Engineer: The target is a cyanobacterial HTH cro/C1-type domain-containing protein: MGKAGQALKQVLEEYGISQYSLSVAMDVERNNVHRWVNEKRDPTAETVVEIVRALKKLNPEASKAFVQIYLGDEQ

The starting antibody Fv, numbered sequentially along each chain, is: VH: QVQLQQSGAELARPGASVKLSCKASGYLSTVHLMQWLKQRPGQGLEWIGAILPDKGKAKFTQKFKDKATLTADKSSTTAYMQLSSLASEDSAVYYCARQELPGSERLYWGQGTTLTVSS VL: QAVVTQESALTTSPGETVTLTCRSSTGAVAELYVVNWVQEKPDHLFTGLIGGNGSRIPGVPARFSGSLIGDKAALIITGAQTEDEAIYFCALGHGYPLVFGGGTKLTVL

The predicted pose of the binder on its target:
Amino acid sequence: MGKAGQALKQVLEEYGISQYSLSVAMDVERNNVHRWVNEKRDPTAETVVEIVRALKKLNPEASKAFVQIYLGDEQ
Amino acid sequence: QVQLQQSGAELARPGASVKLSCKASGYLSTVHLMQWLKQRPGQGLEWIGAILPDKGKAKFTQKFKDKATLTADKSSTTAYMQLSSLASEDSAVYYCARQELPGSERLYWGQGTTLTVSS
Amino acid sequence: QAVVTQESALTTSPGETVTLTCRSSTGAVAELYVVNWVQEKPDHLFTGLIGGNGSRIPGVPARFSGSLIGDKAALIITGAQTEDEAIYFCALGHGYPLVFGGGTKLTVL
Repeated sequence: MGKAGQALKQVLEEYGISQYSLSVAMDVERNNVHRWVNEKRDPTAETVVEIVRALKKLNPEASKAFVQIYLGDEQ
Repeated sequence: QVQLQQSGAELARPGASVKLSCKASGYLSTVHLMQWLKQRPGQGLEWIGAILPDKGKAKFTQKFKDKATLTADKSSTTAYMQLSSLASEDSAVYYCARQELPGSERLYWGQGTTLTVSS
Repeated sequence: QAVVTQESALTTSPGETVTLTCRSSTGAVAELYVVNWVQEKPDHLFTGLIGGNGSRIPGVPARFSGSLIGDKAALIITGAQTEDEAIYFCALGHGYPLVFGGGTKLTVL
């Protein structure tokens, strides 16, 4: 599980956002979200932007948490 | 609570088109999936397609991709389904169903719109 | 394309607990599916019962609950009543399209 996948898994669990809801909000196959959160295959940088945008619409606090977890140590 | 109000019954001739509406009210989420279903007498539910108004994206089963067009207004409170080239097999009750996201992913149903296609 | 399978018919008696099941041909219903349960009463009256996380839709009687049993989804009616005689559909979302089972006709005698 890559760093973006780990952050996503944590945020989805913490904020009660299902992988289904994220996949619908992003208009991607549910298996793509499953791969990110359960496999060692991170989303691309462009896909990370789409994840942040979808999370912001589903729950703005989840979006902030994702960015902080994923990138916060790099600031 | 979400409530869905569908437009009234329609009577149409073969070859015509009809536009059905589905208006949502209540406490609405910012992201939802609006789905459309068909039920002919004595038959189960048949999924037609869905629209994600946030992205303006619609998907259909193969059977309906040339029959149905899905749109939604900019506020995303009203969704529309246009059925074209009507035939007798299009006579059915049509339902909209709104799936709220995130959270419980609850499915709220409209009351149905009866379409009768007759010569 | 997934096939969603439900019992075609079940019979119960008032006061009994009855379990309706829902299975997907593509695998276990659990983590990958959003499960909705819907009741159809005469004159094509469709009412949502259970949402994707197993919660009841507001206004639905407490005797209705959703659960996961093994690789299937289940609708449990604890203390069935005569007005529960209806057709019950499960709808499985894996993305879209949302796939409906054929429905279970519940008779309460």

Analyst: Every structure and binding outcome here is a prediction from a modelled interface, not a measurement.

Engineer: With H: and L: marking the antibody's heavy and light chains, and target residues unprefixed, what does H:V31I/H:L33Q/H:L52A/L:Y96F do?

Analyst: It is predicted to impair binding severely. Originally, H:V31 rests against A25, K57 and L58, H:L33 and H:L52 cover V24, and L:Y96 grazes D27. The variant has no reliable placement. Losing hydrophobic cover over V24 may contribute, but no mutation is isolated.

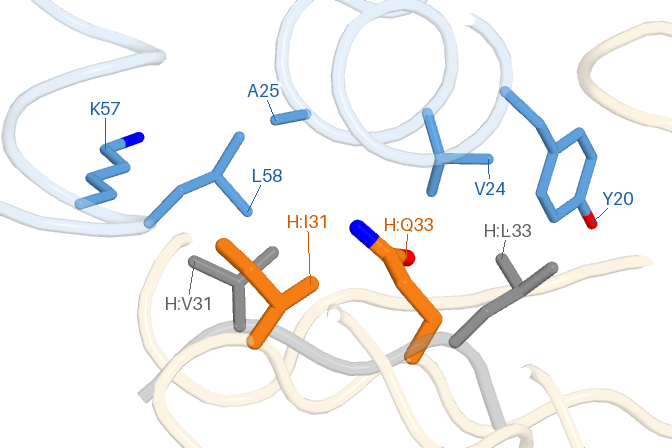
H:V31I and H:L33Q near V24, A25 and L58, with old side chains gray, new ones orange and target residues blue. Only one of the repeated predictions is pictured each time, with dashes for its possible hydrogen bonds; the text counts only contacts that most of the models share.

Engineer: What about L:L32R on the starting design?

Analyst: Predicted binding is essentially unchanged. The CDR-L1 leucine lies against R30 and H34, whereas arginine makes a backbone hydrogen bond with R30 and a hydrogen bond to N31. The exchange seems even, and the start remains the current lead.

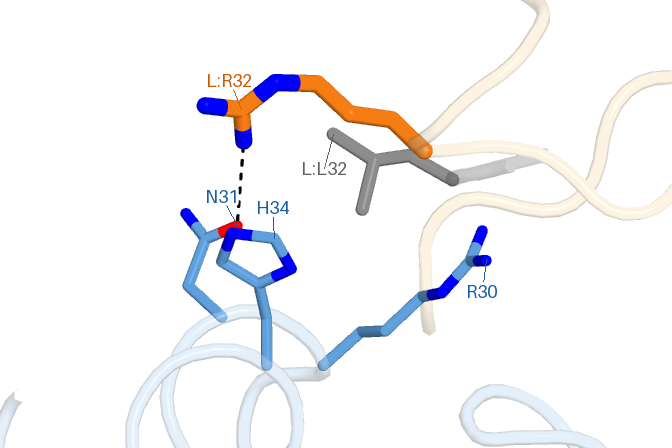
L:L32R beside R30, N31 and H34.

Engineer: How does H:L52F/H:E105R/L:V34Y/L:Y96F fare?

Analyst: It comes out far behind in the prediction, with no trustworthy binding geometry. In the current lead, H:E105 hydrogen-bonds to S18 and S21 and, like L:V34, touches Y20. Larger side chains here and at H:L52 might crowd the helix bearing Y20 and V24.

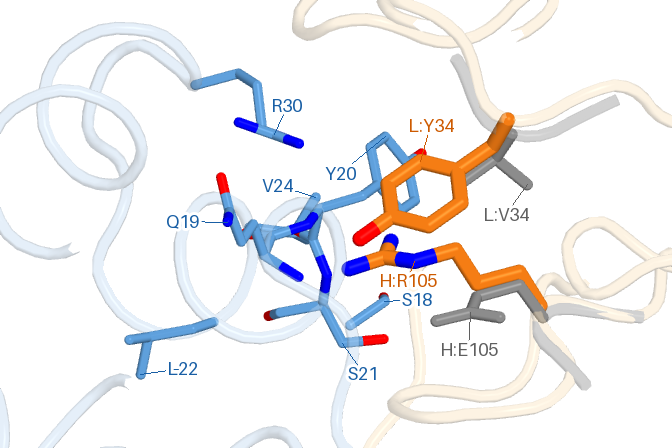
H:E105R and L:V34Y laid onto the earlier design's pose, near S18, Y20 and S21.

Engineer: And L:Y96F alone?

Analyst: It is level by the score and is not kept. Removing this CDR-L3 hydroxyl loses a marginal contact with D27, while H:K57 settles against that aspartate. This mutation alone therefore seems unlikely to explain the earlier setbacks.

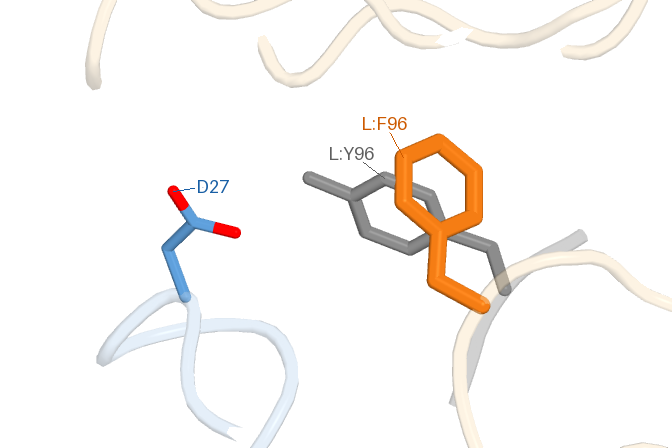
L:Y96F near D27.

Engineer: What happens with H:T30N/H:L52M/H:K59N/L:Y96A?

Analyst: The modelled interaction gets weaker. H:N30 loses threonine's hydrogen bond to the K57 backbone, H:N59 loses the salt bridge to D27, and L:A96 makes no lasting contact. H:M52 reaches A25 as well as V24, and H:K55 trades M26 for the A25 backbone. The lost polar pairings may outweigh the gains.

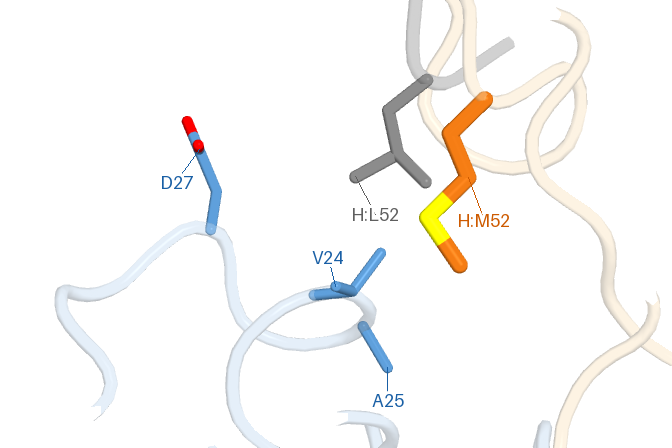
H:L52M with V24, A25 and D27.

Engineer: Where does H:L33S/H:D54W/H:L101I/L:Y96T land?

Analyst: It is inferior by the score. It removes H:D54's salt bridge to K57, shrinks H:L33 beside V24, and reshapes H:L101, which lies across Y20, S21 and V24. Any of these could matter, and the new arrangement is too uncertain to interpret.

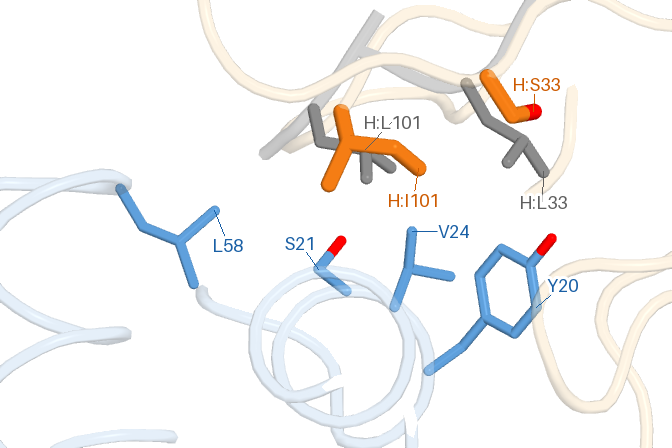
H:L101I and H:L33S near Y20, S21 and V24.

Engineer: What does H:P102V do in CDR-H3?

Analyst: It is predicted to improve binding, and becomes the current lead. Proline touches I17 and L58, while valine keeps only L58. Elsewhere, H:K57 gains packing against D27 and L:L32 leaves H34. These contacts do not clearly explain the gain; perhaps removing proline's backbone constraint lets the loop sit better.

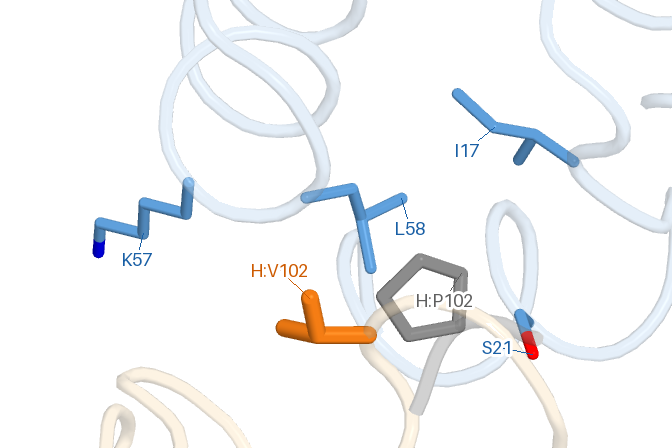
H:P102V with I17, S21, K57 and L58.

Engineer: With H:V102 carried forward, how does L:L32R fare?

Analyst: Again the prediction hardly moves, so leucine stays. It now only brushes R30. Arginine adds a backbone hydrogen bond there and lies against R30 and H34, but placing its positive charge near that of R30 may cancel the benefit.

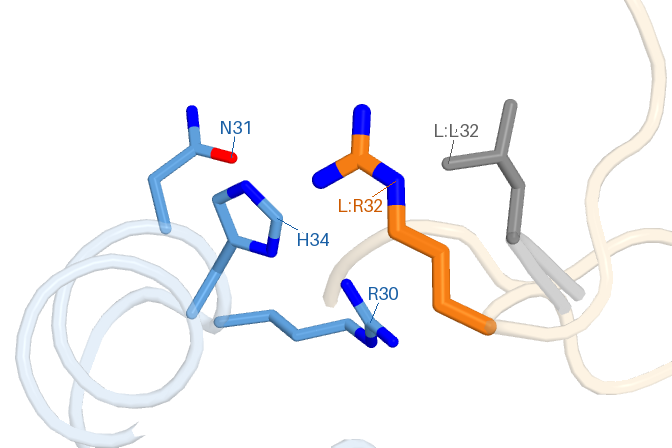
L:L32R near R30, N31 and H34.

Engineer: What comes of H:K55R/H:K59R/L:G93N/L:L98F?

Analyst: This step roughly ties in the prediction and is not adopted. H:R55 keeps the M26 contact, adding a hydrogen bond to the A25 backbone and a salt bridge to E50. H:R59 preserves the D27 bridge. L:N93 and L:F98 sit against Y20, which their predecessors only skim, and L:N93 makes a backbone hydrogen bond with R30. The richer contacts leave the tie unexplained, though burying polar groups has a cost.

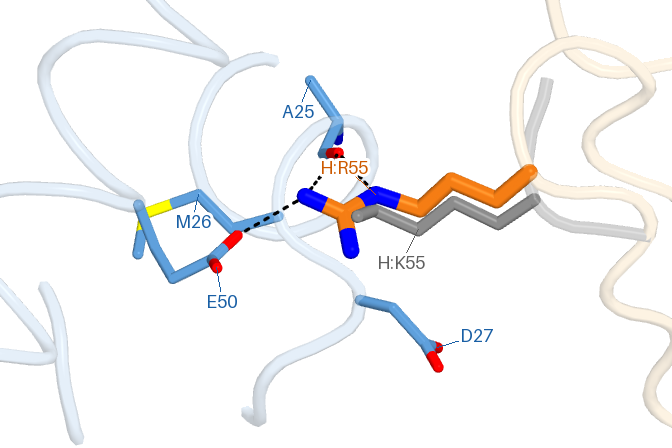
H:K55R with A25, M26 and E50.

Engineer: And H:T30S/H:L33D/H:G103D/L:L98E?

Analyst: That is expected to hurt badly, and no dependable pose emerges. Acids replace H:L33 on V24, H:G103 near G16 and L:L98 at the edge of Y20. Carboxylates are costly to strip of water, so they plausibly suit these largely nonpolar surroundings poorly.

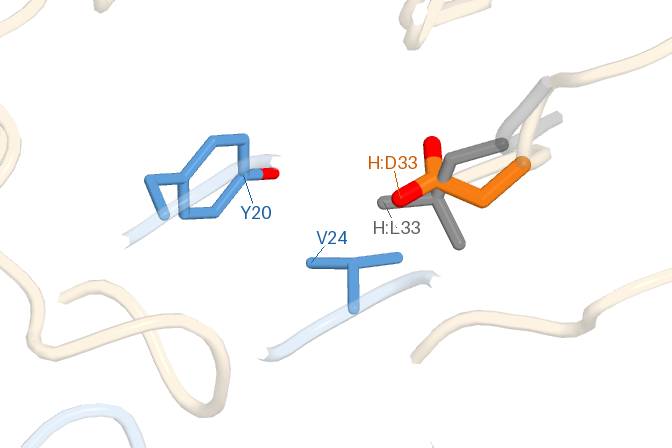
H:L33D near Y20 and V24.

Engineer: How about H:D54S/H:K55S/H:K59D/L:G95V?

Analyst: It comes out behind in the prediction. CDR-H2 gives up H:D54's salt bridge to K57, H:K55's contact with M26 and H:K59's bridge to D27. L:V95 merely grazes E29, where glycine grazed Y20. Lost charge complementarity is a reasonable suspect, especially with an acid replacing a partner of D27.

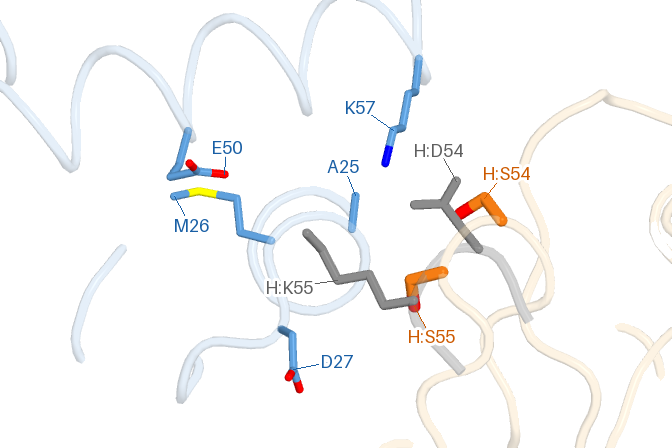
H:K55S and H:D54S near M26, D27 and K57.

Engineer: What is the effect of H:T30K/H:V31L/H:K55Q/L:E31Q?

Analyst: The combination is predicted to impair binding. H:K30 loses the hydrogen bond to the K57 backbone, and L:Q31 loses the backbone hydrogen bond with R30. H:L31 retains L58 but not K57, while H:Q55 exchanges M26 packing for a bond to the A25 backbone. H:E105 also stops resting on Y20. These scattered losses may add up.

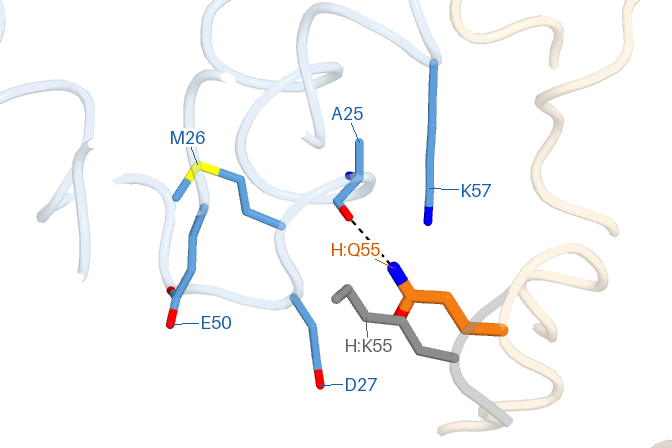
H:K55Q beside A25 and M26.

Engineer: What does L:G93A do in CDR-L3?

Analyst: The modelled interaction gets much stronger, making this the current lead. Glycine scarcely reaches Y20, whereas alanine sits against it. The methyl probably fills a small gap and may steady the loop. Asparagine also reached Y20 without an overall gain, but it is larger, polar and came with other mutations.

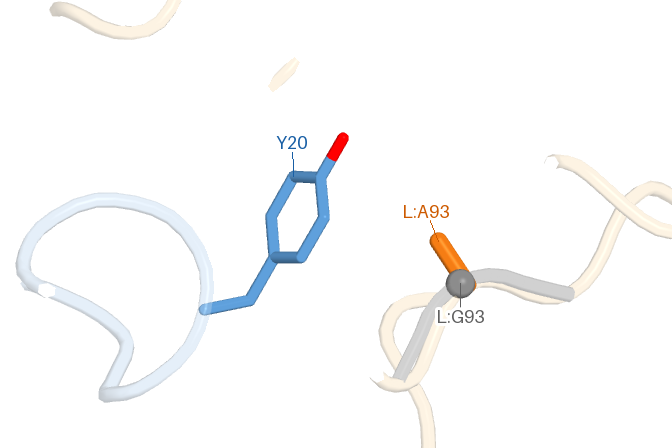
L:G93A beside Y20.

Engineer: Keeping H:V102 and L:A93, what about H:V31A/H:K59Y/H:L101F/L:G95Y?

Analyst: It is far inferior by the score, and its position on the target is unresolved. The step trims H:V31 beside K57 and removes H:K59's bridge to D27. Aromatic rings replace H:L101, on S21 and V24, and L:G95, near Y20, where there may be too little room.

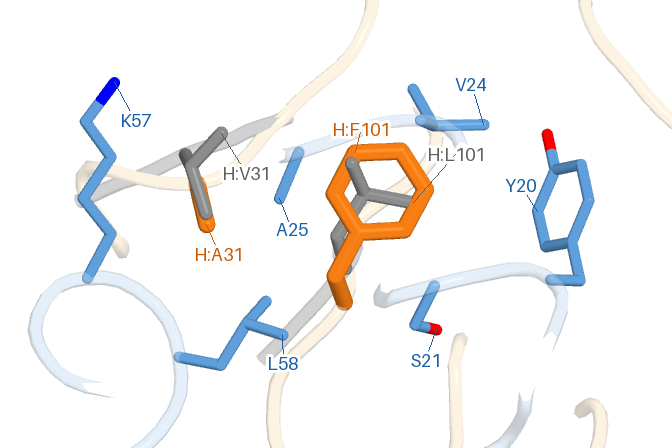
H:L101F and H:V31A near S21, V24 and K57.

Engineer: And H:V31M/H:E105L/L:L32R/L:N53D?

Analyst: It comes out ahead in the prediction and becomes the current lead. H:V31 by now contacts only K57, while methionine spans A25, K57 and L58. H:L105 gives up glutamate's hydrogen bonds to S18 and S21 and its Y20 contact. L:R32 still only brushes R30, and L:D53 remains without a steady partner. H:L101 gains Y20 packing and a backbone hydrogen bond with S21, and H:K55 shifts from M26 to the A25 backbone, while H:T30 and H:Q99 lose their hydrogen bonds to K57 and Y20. Better nonpolar fit may outweigh the polar losses, but no single mutation can take the credit.

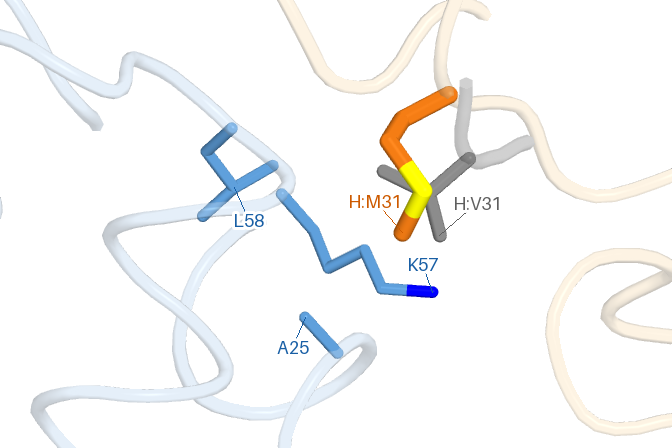
H:V31M with A25, K57 and L58.

Engineer: Which design is best overall?

Analyst: The one carrying H:V31M/H:P102V/H:E105L/L:L32R/L:N53D/L:G93A. It is far superior to the start by the score, with a confidently modelled interface. Its sequence is: VH: QVQLQQSGAELARPGASVKLSCKASGYLSTMHLMQWLKQRPGQGLEWIGAILPDKGKAKFTQKFKDKATLTADKSSTTAYMQLSSLASEDSAVYYCARQELVGSLRLYWGQGTTLTVSS VL: QAVVTQESALTTSPGETVTLTCRSSTGAVAERYVVNWVQEKPDHLFTGLIGGDGSRIPGVPARFSGSLIGDKAALIITGAQTEDEAIYFCALAHGYPLVFGGGTKLTVL

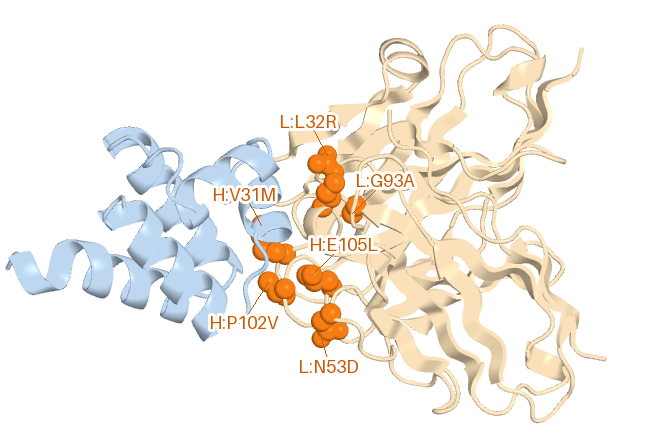
The whole final complex, with the target pale blue, the binder pale orange and side chains that differ from the start as orange spheres.

Engineer: So what does this target want from a binder?

Analyst: The predictions favor closely fitted, mostly nonpolar cover over the helix bearing Y20 and V24. L:A93, L:V34, H:Q99 and H:L101 surround Y20, while H:L33, H:L52 and H:L101 cover V24. H:M31 and H:V102 extend that surface to L58. Small alanine at L:93 and valine at H:102 have the clearest support, since each helps as a lone mutation.

They also favor complementary charges in CDR-H2: an acid at H:54 for the target's K57, and bases at H:57 and H:59 for D27. Extra polar contacts around R30 or E50 bring no evident advantage.

The disfavored changes all come from combined mutations, so individual blame is uncertain. With that caveat, the predictions argue against polar replacements for H:L33, acids beside the Y20 and V24 patch, aromatic bulk at H:52, H:101, L:34 or L:95, and giving up the CDR-H2 salt bridges.